# An antibody Fv against a secreted Salinispora protein

## The starting design

The starting design is an antibody Fv, its heavy and light variable domains set against strands and loops of a secreted protein from Salinispora. All structures and binding outcomes here are predictions, with no experimental measurements behind them.

Target sequence: MLLAATSVFAVALGFPGAAQADVVAQQNPDDVSIQSQDVWTEYWEGANLIGIGKFNADPVDAIPGDSIQACDYYPDGWRVEVRMDINPTGTWETDRVATTHGHKSPYCSPWEGGNLAEETPVLVKVCKVLDDSEEHCEDPVPGWA

Starting design: VH: QVQLQESGAEVMKPGASVKISCKATGYSITDYAMEWVKQRPGHGLEWIGEIKPSNGKTYYNEKFKGKATFTADTSSNTAYMQLSSLTSEDSAVYYCARRDGGMDYWGQGTTLTVSS VL: DIELTQSPATLSVTPGDSVSLSCRASQSIGNVLHWYQQKSHESPRLLIKYATYRESGIPSRFSGSGSGTDFTLSINSVETEDFGMYFCQQDSTKPLTFGGGTKLEIK

Modelled complex:
């Protein structure tokens, strides 16, 4: 009865994370410093945008740096959850979460912050979640603090 | 730096097919969806559809189903759009664009002219 | 399909003027609206995403506002390089759709 969470995590482990990590803006010290990289990842079902996940690397206006936010756009009883793996090692570890839990769409969560060292790699994924029983996630997207 | 380089302009006869390429540099196409957009004078910008190169999933605007076909070659970091059964209505500039919360990088555009 | 109506169709201004461009959606799209600039013989360039988020490298004189059905792109103190076409685009529901555009031209 609690197998739904296990299957979602197995899907996350099946993505080509090593290839994504290899193409994330890694530069040797002879060229230029590694630049920060925001993430905007989207969960779609058919024609409808269900929700988005955001990672904001550097402060922009009133938006804090090194922060994630979840936005829910579709009134289907599911909430949107954004998960971040900081310094990913190839096995997913959720280090930070932003959630729309307890709110009806449309709704964007507060920004969930925390200082990260410059050039810290992250993986960010957006999931839709129905209570504690079922979740479906998009493949993670790489970013850099 | 991210760049999308499209194939060159095409002049085609009605009934033919054409395949437009969109080569990405500066990132891996497996990390982002690729959008295709048509632009004609007097008709503005029209979204044709998208492909997720990581898994080959596609979504087509109903207006372009049967007209456009998207593919991607991850080993060459290149996305493709084939247009079939060309008519004069297909004369336009065609763009590929990367999706990252909006279409953040665009190809230079491919001009297609279909004349009888 | 969600229709986006941009107004005015043409806006003639002098450099240094401040302007506002309107985009109105046929149904609520939350904040899922993006703004693009397209200069003559160039590809579109993303300016603002999700109504208010200014894309990296875009000058701070550009700002976006609005939600639901009514959206505005503001340009504070127009510069000569700003002349061209401006399009809004929605990502709430497929097919993705664009507004008809506003031409910003020198008076």
């Amino acid at each position: 009865m609690l197998l739904a969470a296990t299957s979602v995590f197995a899907v996350a482990l099946g993505f080509p994370g090593a290839a994504q990590a290899d193409v994330v803006a890694q530069q040797n010290p002879d060229d230029v410093s590694i630049q920060s990289q925001d993430v905007w990842t989207e969960y779609w079902e058919g024609a409808n945008l269900i929700g988005i996940g955001k990672f904001n690397a550097d402060p922009v206006d009133a938006i804090p740096g090194d922060s994630i936010q979840a936005c829910d756009y579709y009134p289907d009883g599911w909430r949107v959850e954004v998960r971040m793996d900081i310094n990913p090692t190839g096995t997913w570890e959720t280090d930070r979460v932003a959630t729309t839990h307890g709110h009806k769409s449309p709704y964007c969560s507060p920004w969930e912050g925390g200082n990260l060292a410059e050039e810290t790699p992250v993986l960010v994924k957006v999931c839709k979640v129905l209570d504690d029983s079922e979740e479906h996630c998009e493949d993670p997207v790489p970013g850099w603090a | 730096q991210v760049q999308l380089q499209e194939s060159g302009a095409e002049v085609m006869k009605p009934g033919a097919s054409v395949k437009i390429s969109c080569k990405a540099t500066g990132y891996s196409i497996t990390d982002y969806a690729m959008e295709w957009v048509k632009q004609r004078p007097g008709h503005g910008l029209e979204w044709i559809g998208e492909i997720k190169p990581s898994n080959g999933k596609t979504y087509y605007n109903e207006k372009f189903k049967g007209k456009a076909t998207f593919t991607a070659d991850t080993s060459s970091n290149t996305a493709y759009m084939q247009l079939s059964s060309l008519t004069s209505e297909d004369s336009a500039v065609y763009y590929c664009a990367r999706r990252d919360g909006g279409m953040d990088y665009w190809g230079q555009g491919t001009t297609l002219t279909v004349s009888s | 399909d969600i229709e986006l109506t941009q107004s005015p169709a043409t806006l003639s201004v002098t450099p240094g003027d401040s302007v506002s461009l309107s985009c109105r959606a046929s149904q609520s799209i939350g904040n899922v609206l993006h703004w693009y600039q397209q200069k003559s013989h160039e590809s579109p360039r993303l300016l603002i995403k999700y109504a208010t988020y200014r894309e990296s490298g875009i000058p701070s004189r550009f700002s976006g506002s609005g939600s639901g059905t009514d959206f505005t792109l503001s340009i504070n103190s127009v510069e000569t390089e700003d002349f061209g076409m401006y399009f809004c685009q929605q990502d709430s529901t497929k097919p993705l759709t664009f507004g008809g555009g506003t031409k910003l031209e020198i008076k």

Numbering runs sequentially along each chain, without an antibody numbering scheme. The light chain supplies most of the interface, covering target W40, W44, L49, I52, I63 and Y73 and forming backbone hydrogen bonds with target A47 and L49. Salt bridges join heavy-chain R99 to target E42, heavy-chain K52 to target E138, and light-chain R54 to target D61.

## The center and the heavy-chain edge

The first design combines heavy-chain R99→P with light-chain Y50→K. The arginine pairs with target E42, while the tyrosine hydrogen-bonds to E42 and rests against target W40 and I52. Computed binding goes down sharply, and no reliable pose emerges. Losing a salt bridge and an aromatic surface together is a plausible cause, but their effects cannot be separated.

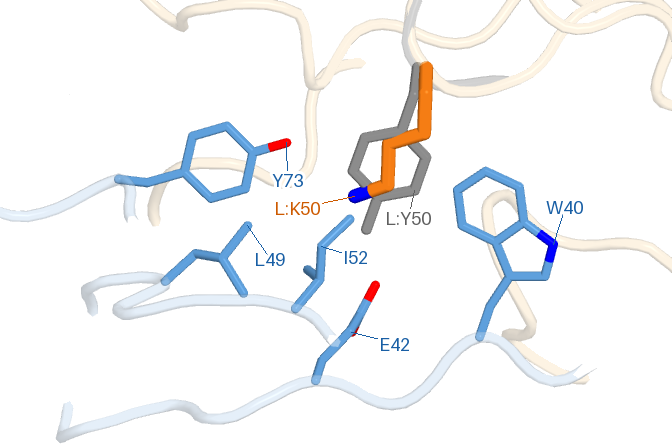
Light-chain Y50→K is overlaid on the earlier pose, with the old side chain gray, the new one orange, and target W40, E42, L49, I52 and Y73 blue. These views use one predicted model apiece and draw its polar contacts as dashes; some don't hold up in repeat predictions, and the text doesn't count them.

Heavy-chain S28→M alters a CDR-H1 residue that has no lasting contact with the target. Predicted binding is essentially unchanged, and the starting design is kept. Methionine finds no steady partner either, so its extra hydrophobic surface apparently goes unused.

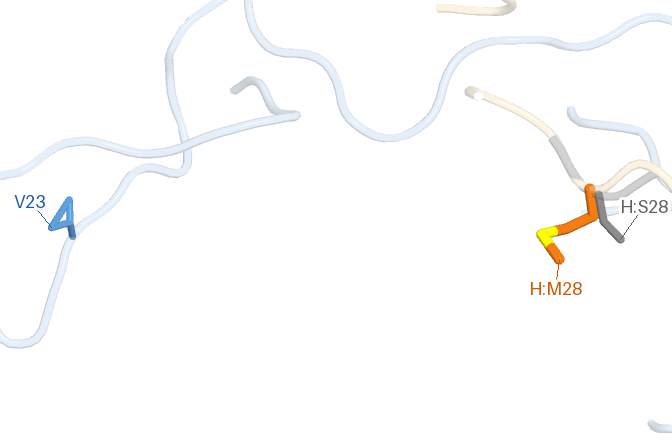
Heavy-chain S28→M is shown with target V23.

## Around target Y73, W40 and W44

In CDR-L1, light-chain N31→D replaces an amide that both hydrogen-bonds to and lies against target Y73. The replacement is predicted to improve binding and is carried forward. The pose shifts, but aspartate keeps the same contacts, which therefore do not explain the gain. Its negative charge may suit the nearby target K54.

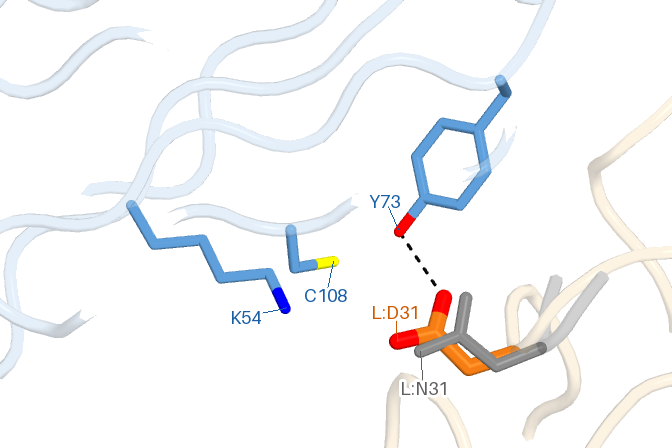
Light-chain N31→D is shown with target K54, Y73 and C108.

Heavy-chain G101→V is next paired with light-chain T93→D. The glycine only grazes target W40 and E42, and the threonine sits against target A47. This design is less likely to bind, by the model, than the best design so far. In a shifted pose, valine meets W40, while aspartate merely brushes target A47 and N48. Either a branched side chain in CDR-H3 or an added charge facing an acidic target could be responsible.

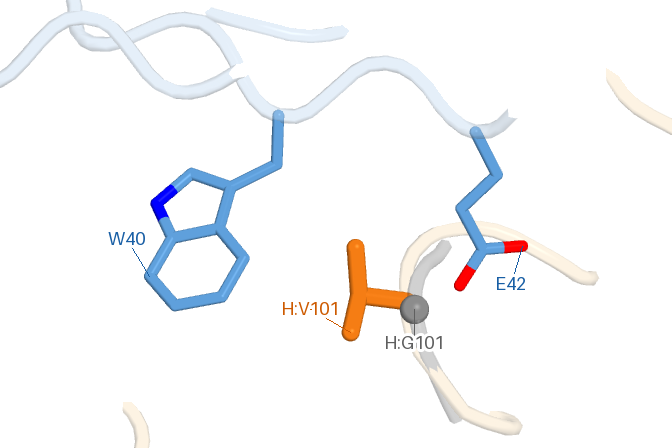
Heavy-chain G101→V is shown with target W40 and E42, the old binder overlaid on the new pose.

Another design joins heavy-chain G101→A, at the same glycine beside target W40, with light-chain S92→L, where serine shares a backbone hydrogen bond with target L49. The pair is predicted to stabilize the complex, and both replacements are retained. Alanine contacts W40, and leucine keeps the backbone bond while reaching target Y73. As the pose adjusts, light-chain Y50 also meets Y73 and heavy-chain R99 meets target W44, although light-chain T93 leaves target A47. Fuller coverage of the aromatic rings probably helps, but neither replacement can be credited alone.

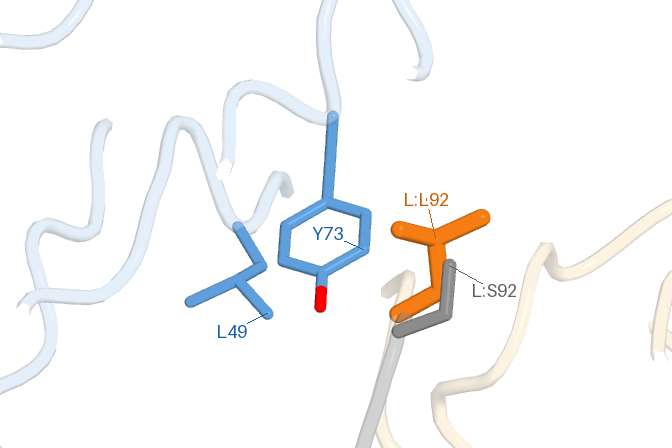
Light-chain S92→L is shown with target L49 and Y73.

Light-chain L96→F changes a CDR-L3 residue that now makes only glancing contact with target W44. The change is computed to be unfavorable, so leucine stays. Phenylalanine does settle against W44, and several contacts form elsewhere, while heavy-chain Y59 loses target G46. These changes offer no clear explanation for the decline.

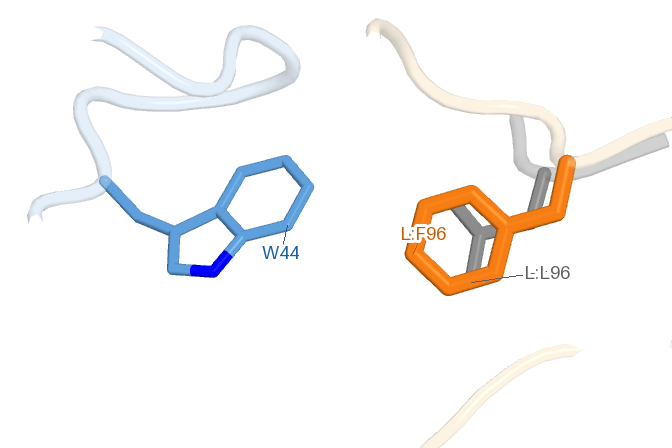
Light-chain L96→F is shown with target W44.

Light-chain V32→I adds one carbon to a side chain nestled against target L49 and Y73. It is predicted to destabilize the complex severely. Isoleucine touches the same residues, and light-chain L92 gains contact with L49, but light-chain D31 and Y50 both stop packing against Y73. The extra bulk seems to disturb the cluster around that ring.

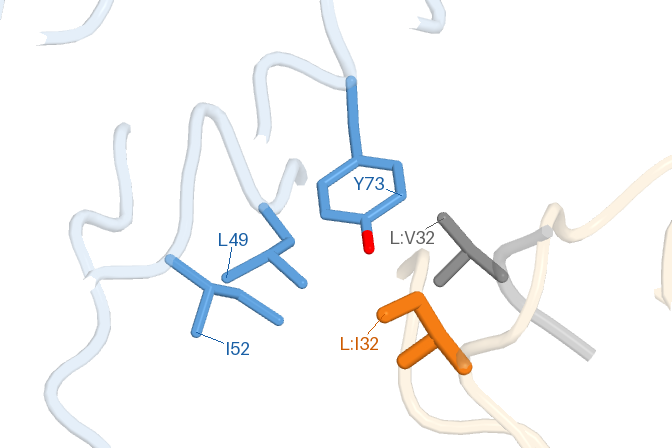
Light-chain V32→I is shown with target L49, I52 and Y73.

## The aromatic face of CDR-L2

Light-chain Y53→L replaces a tyrosine that covers target W40 and I63 and hydrogen-bonds to target K54. Computed binding goes down relative to the best design so far. Leucine preserves the hydrophobic contacts but cannot make the hydrogen bond. The pose moves, bringing light-chain D31 into a salt bridge with target K54 and separating light-chain Y50 from target Y73. This position may need a longer side chain with a polar tip.

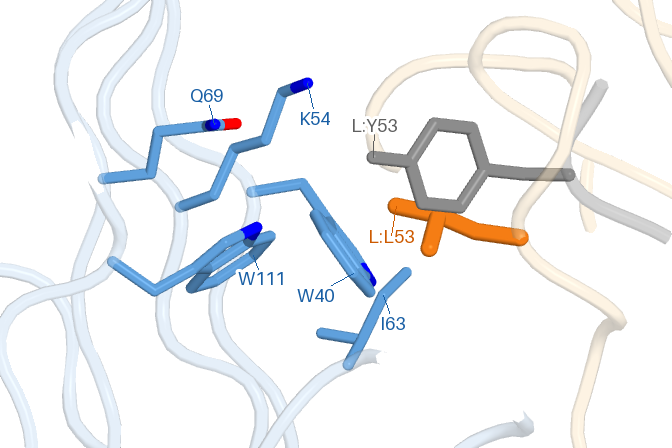
Light-chain Y53→L is shown with target W40, K54, I63, Q69 and W111.

At light-chain Y50→W, the original ring contacts target W40, L49, I52 and Y73 and hydrogen-bonds to target E42. The model finds binding about equally likely, and tyrosine is kept. In a shifted pose, tryptophan lies against W40, E42 and I52 and hydrogen-bonds to Y73. Either aromatic residue appears able to offer a broad face and a polar group here.

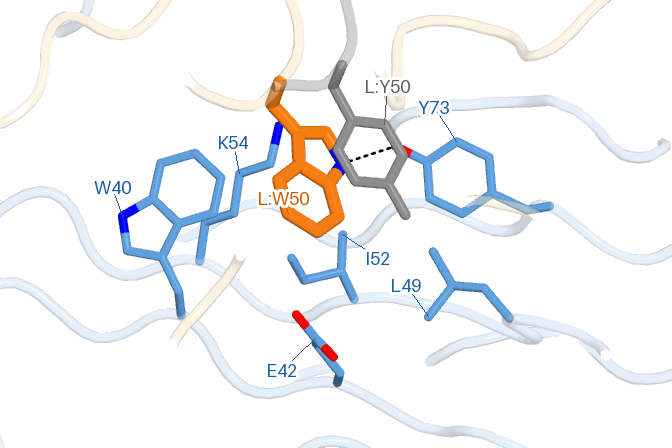
Light-chain Y50→W is shown with target W40, E42, L49, I52, K54 and Y73.

## The patch around target A47 and L49

Heavy-chain Y59→T is combined with light-chain V32→Y. The tyrosine being replaced rests on target G46 and A47, and the valine on target L49 and Y73. Together they are predicted to impair binding greatly, and the model cannot place the Fv with confidence. Crowding at light-chain position 32 would fit the isoleucine result, though the lost heavy-chain ring may also contribute.

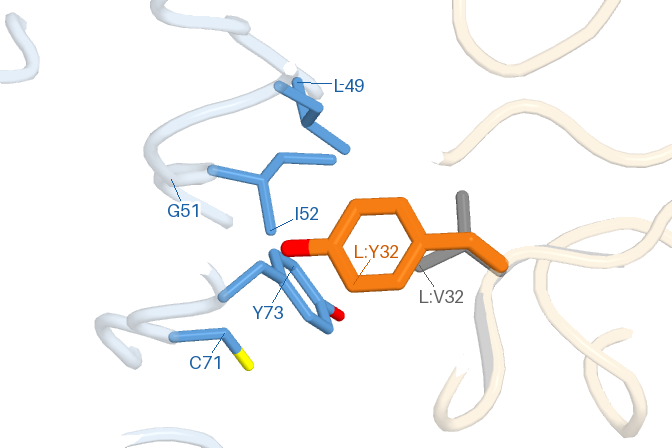
Light-chain V32→Y is overlaid on the earlier pose with target L49, G51, I52, C71 and Y73.

Light-chain V32→L, made alone, again changes the valine facing target L49 and Y73. Computed binding falls steeply. Leucine retains both partners, but light-chain Y50 and L92 lose their contacts with Y73. Since isoleucine and leucine branch differently yet fare alike, size is the likelier constraint.

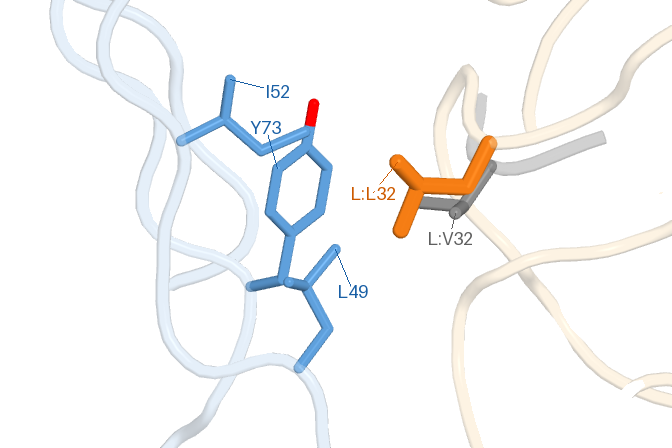
Light-chain V32→L is shown with target L49, I52 and Y73.

Light-chain L92→I alters the residue that bonds to the backbone of target L49 and leans on target Y73. The replacement is computed to be roughly neutral and is not adopted. Isoleucine reproduces both interactions, suggesting that the exact shape of the hydrophobic side chain matters little here.

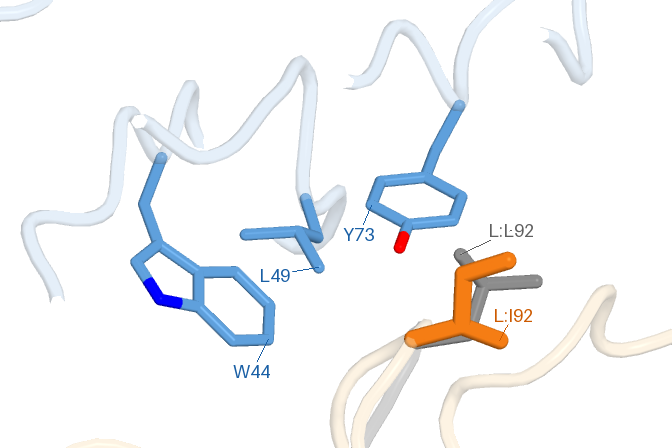
Light-chain L92→I is shown with target W44, L49 and Y73.

## CDR-L2 and CDR-H3 near target W40

Light-chain Y53→K returns to the tyrosine that touches target W40, I63 and K54. Predicted binding holds about level, leaving the best design so far in place. Lysine forms a salt bridge with target D38 and lays its aliphatic stem against W40 and target V60. Unlike leucine, it combines packing with a polar end, which may compensate for the missing ring.

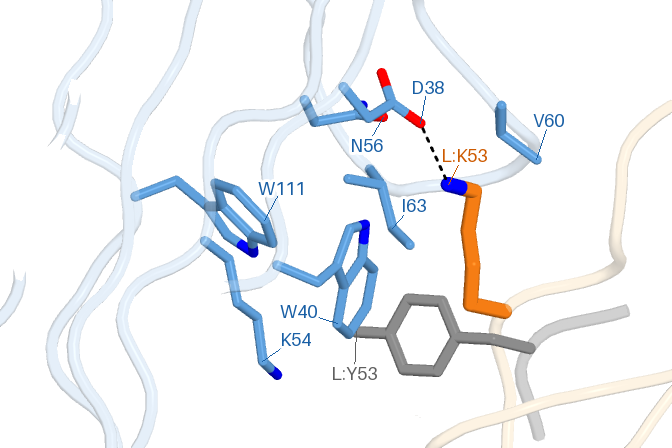
Light-chain Y53→K is shown with target D38, W40, K54, N56, V60, I63 and W111.

Light-chain E55→L replaces a glutamate with no persistent target contact. Computed binding goes up, and the replacement is carried forward. Leucine makes no steady contact either, so the effect is presumably indirect. Light-chain Y53 gains a hydrogen bond to target D38 and contact with target V60, and heavy-chain A101 reaches target E42, while heavy-chain Y59 and R99 lose target G46 and W44, respectively. Removing a negative charge may ease the approach to this acidic surface.

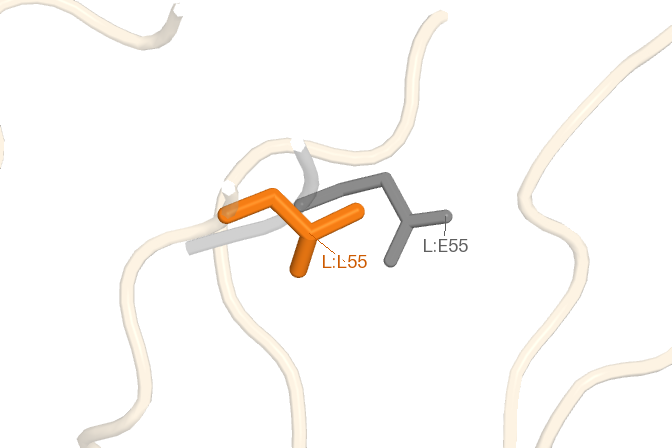
Light-chain E55→L is shown, with no target residue near enough to draw.

Heavy-chain D100→I changes an aspartate that by now only skims target W40. The resulting design is less likely to bind, by the model, and is set aside. Isoleucine packs against W40, but the pose shifts. Heavy-chain A101 loses target E42, and light-chain Y53 and R54 lose target V60 and D61, respectively. These losses may outweigh the new packing on target W40 and W44.

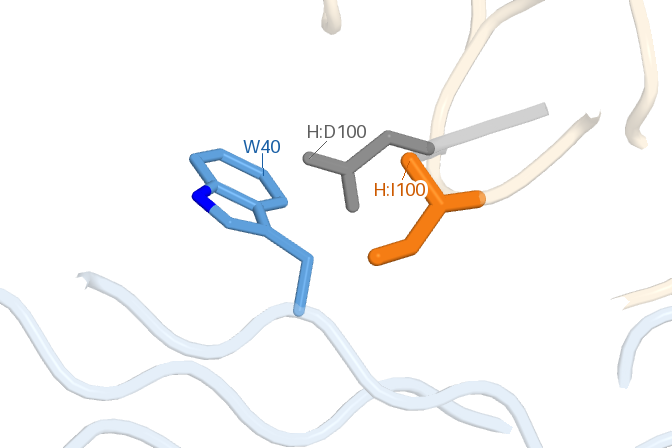
Heavy-chain D100→I is shown with target W40.

## What the target favors

The best design overall carries heavy-chain G101→A and light-chain N31→D, E55→L and S92→L. It is far more likely to bind than the starting design, by the model, and its interface is predicted with confidence.

Final design: VH: QVQLQESGAEVMKPGASVKISCKATGYSITDYAMEWVKQRPGHGLEWIGEIKPSNGKTYYNEKFKGKATFTADTSSNTAYMQLSSLTSEDSAVYYCARRDAGMDYWGQGTTLTVSS VL: DIELTQSPATLSVTPGDSVSLSCRASQSIGDVLHWYQQKSHESPRLLIKYATYRLSGIPSRFSGSGSGTDFTLSINSVETEDFGMYFCQQDLTKPLTFGGGTKLEIK

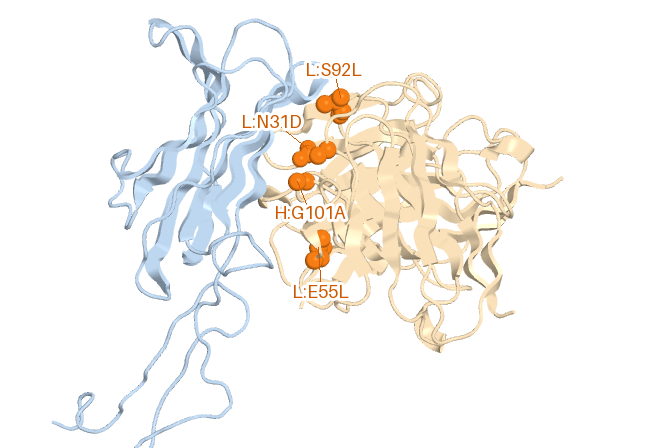
The final complex shows the target in pale blue, the binder in pale orange, and side chains that differ from the start as orange spheres.

The predictions favor close, uncrowded packing around target Y73. Light-chain position 32 does best with valine, flanked by aspartate at 31, leucine or isoleucine at 92, and tyrosine or tryptophan at 50. Target W40 is covered by that same aromatic residue, by a small alanine at heavy-chain 101, and by light-chain 53, which suits a long, polar-tipped side chain such as tyrosine or lysine. Away from direct contact, leucine is preferred to glutamate at light-chain 55.

The final model also retains salt bridges from heavy-chain R99 to target E42 and from light-chain R54 to target D61, along with backbone bonds from light-chain L92 and K94 to target L49 and A47. None of these is tested in isolation.

The predictions argue most strongly against enlarging light-chain V32, and against replacing heavy-chain R99 and light-chain Y50 together with proline and lysine. They also disfavor leucine at light-chain 53, phenylalanine at light-chain 96 and isoleucine at heavy-chain 100. Added hydrophobic contact appears useful only when the neighboring residues can keep their fit.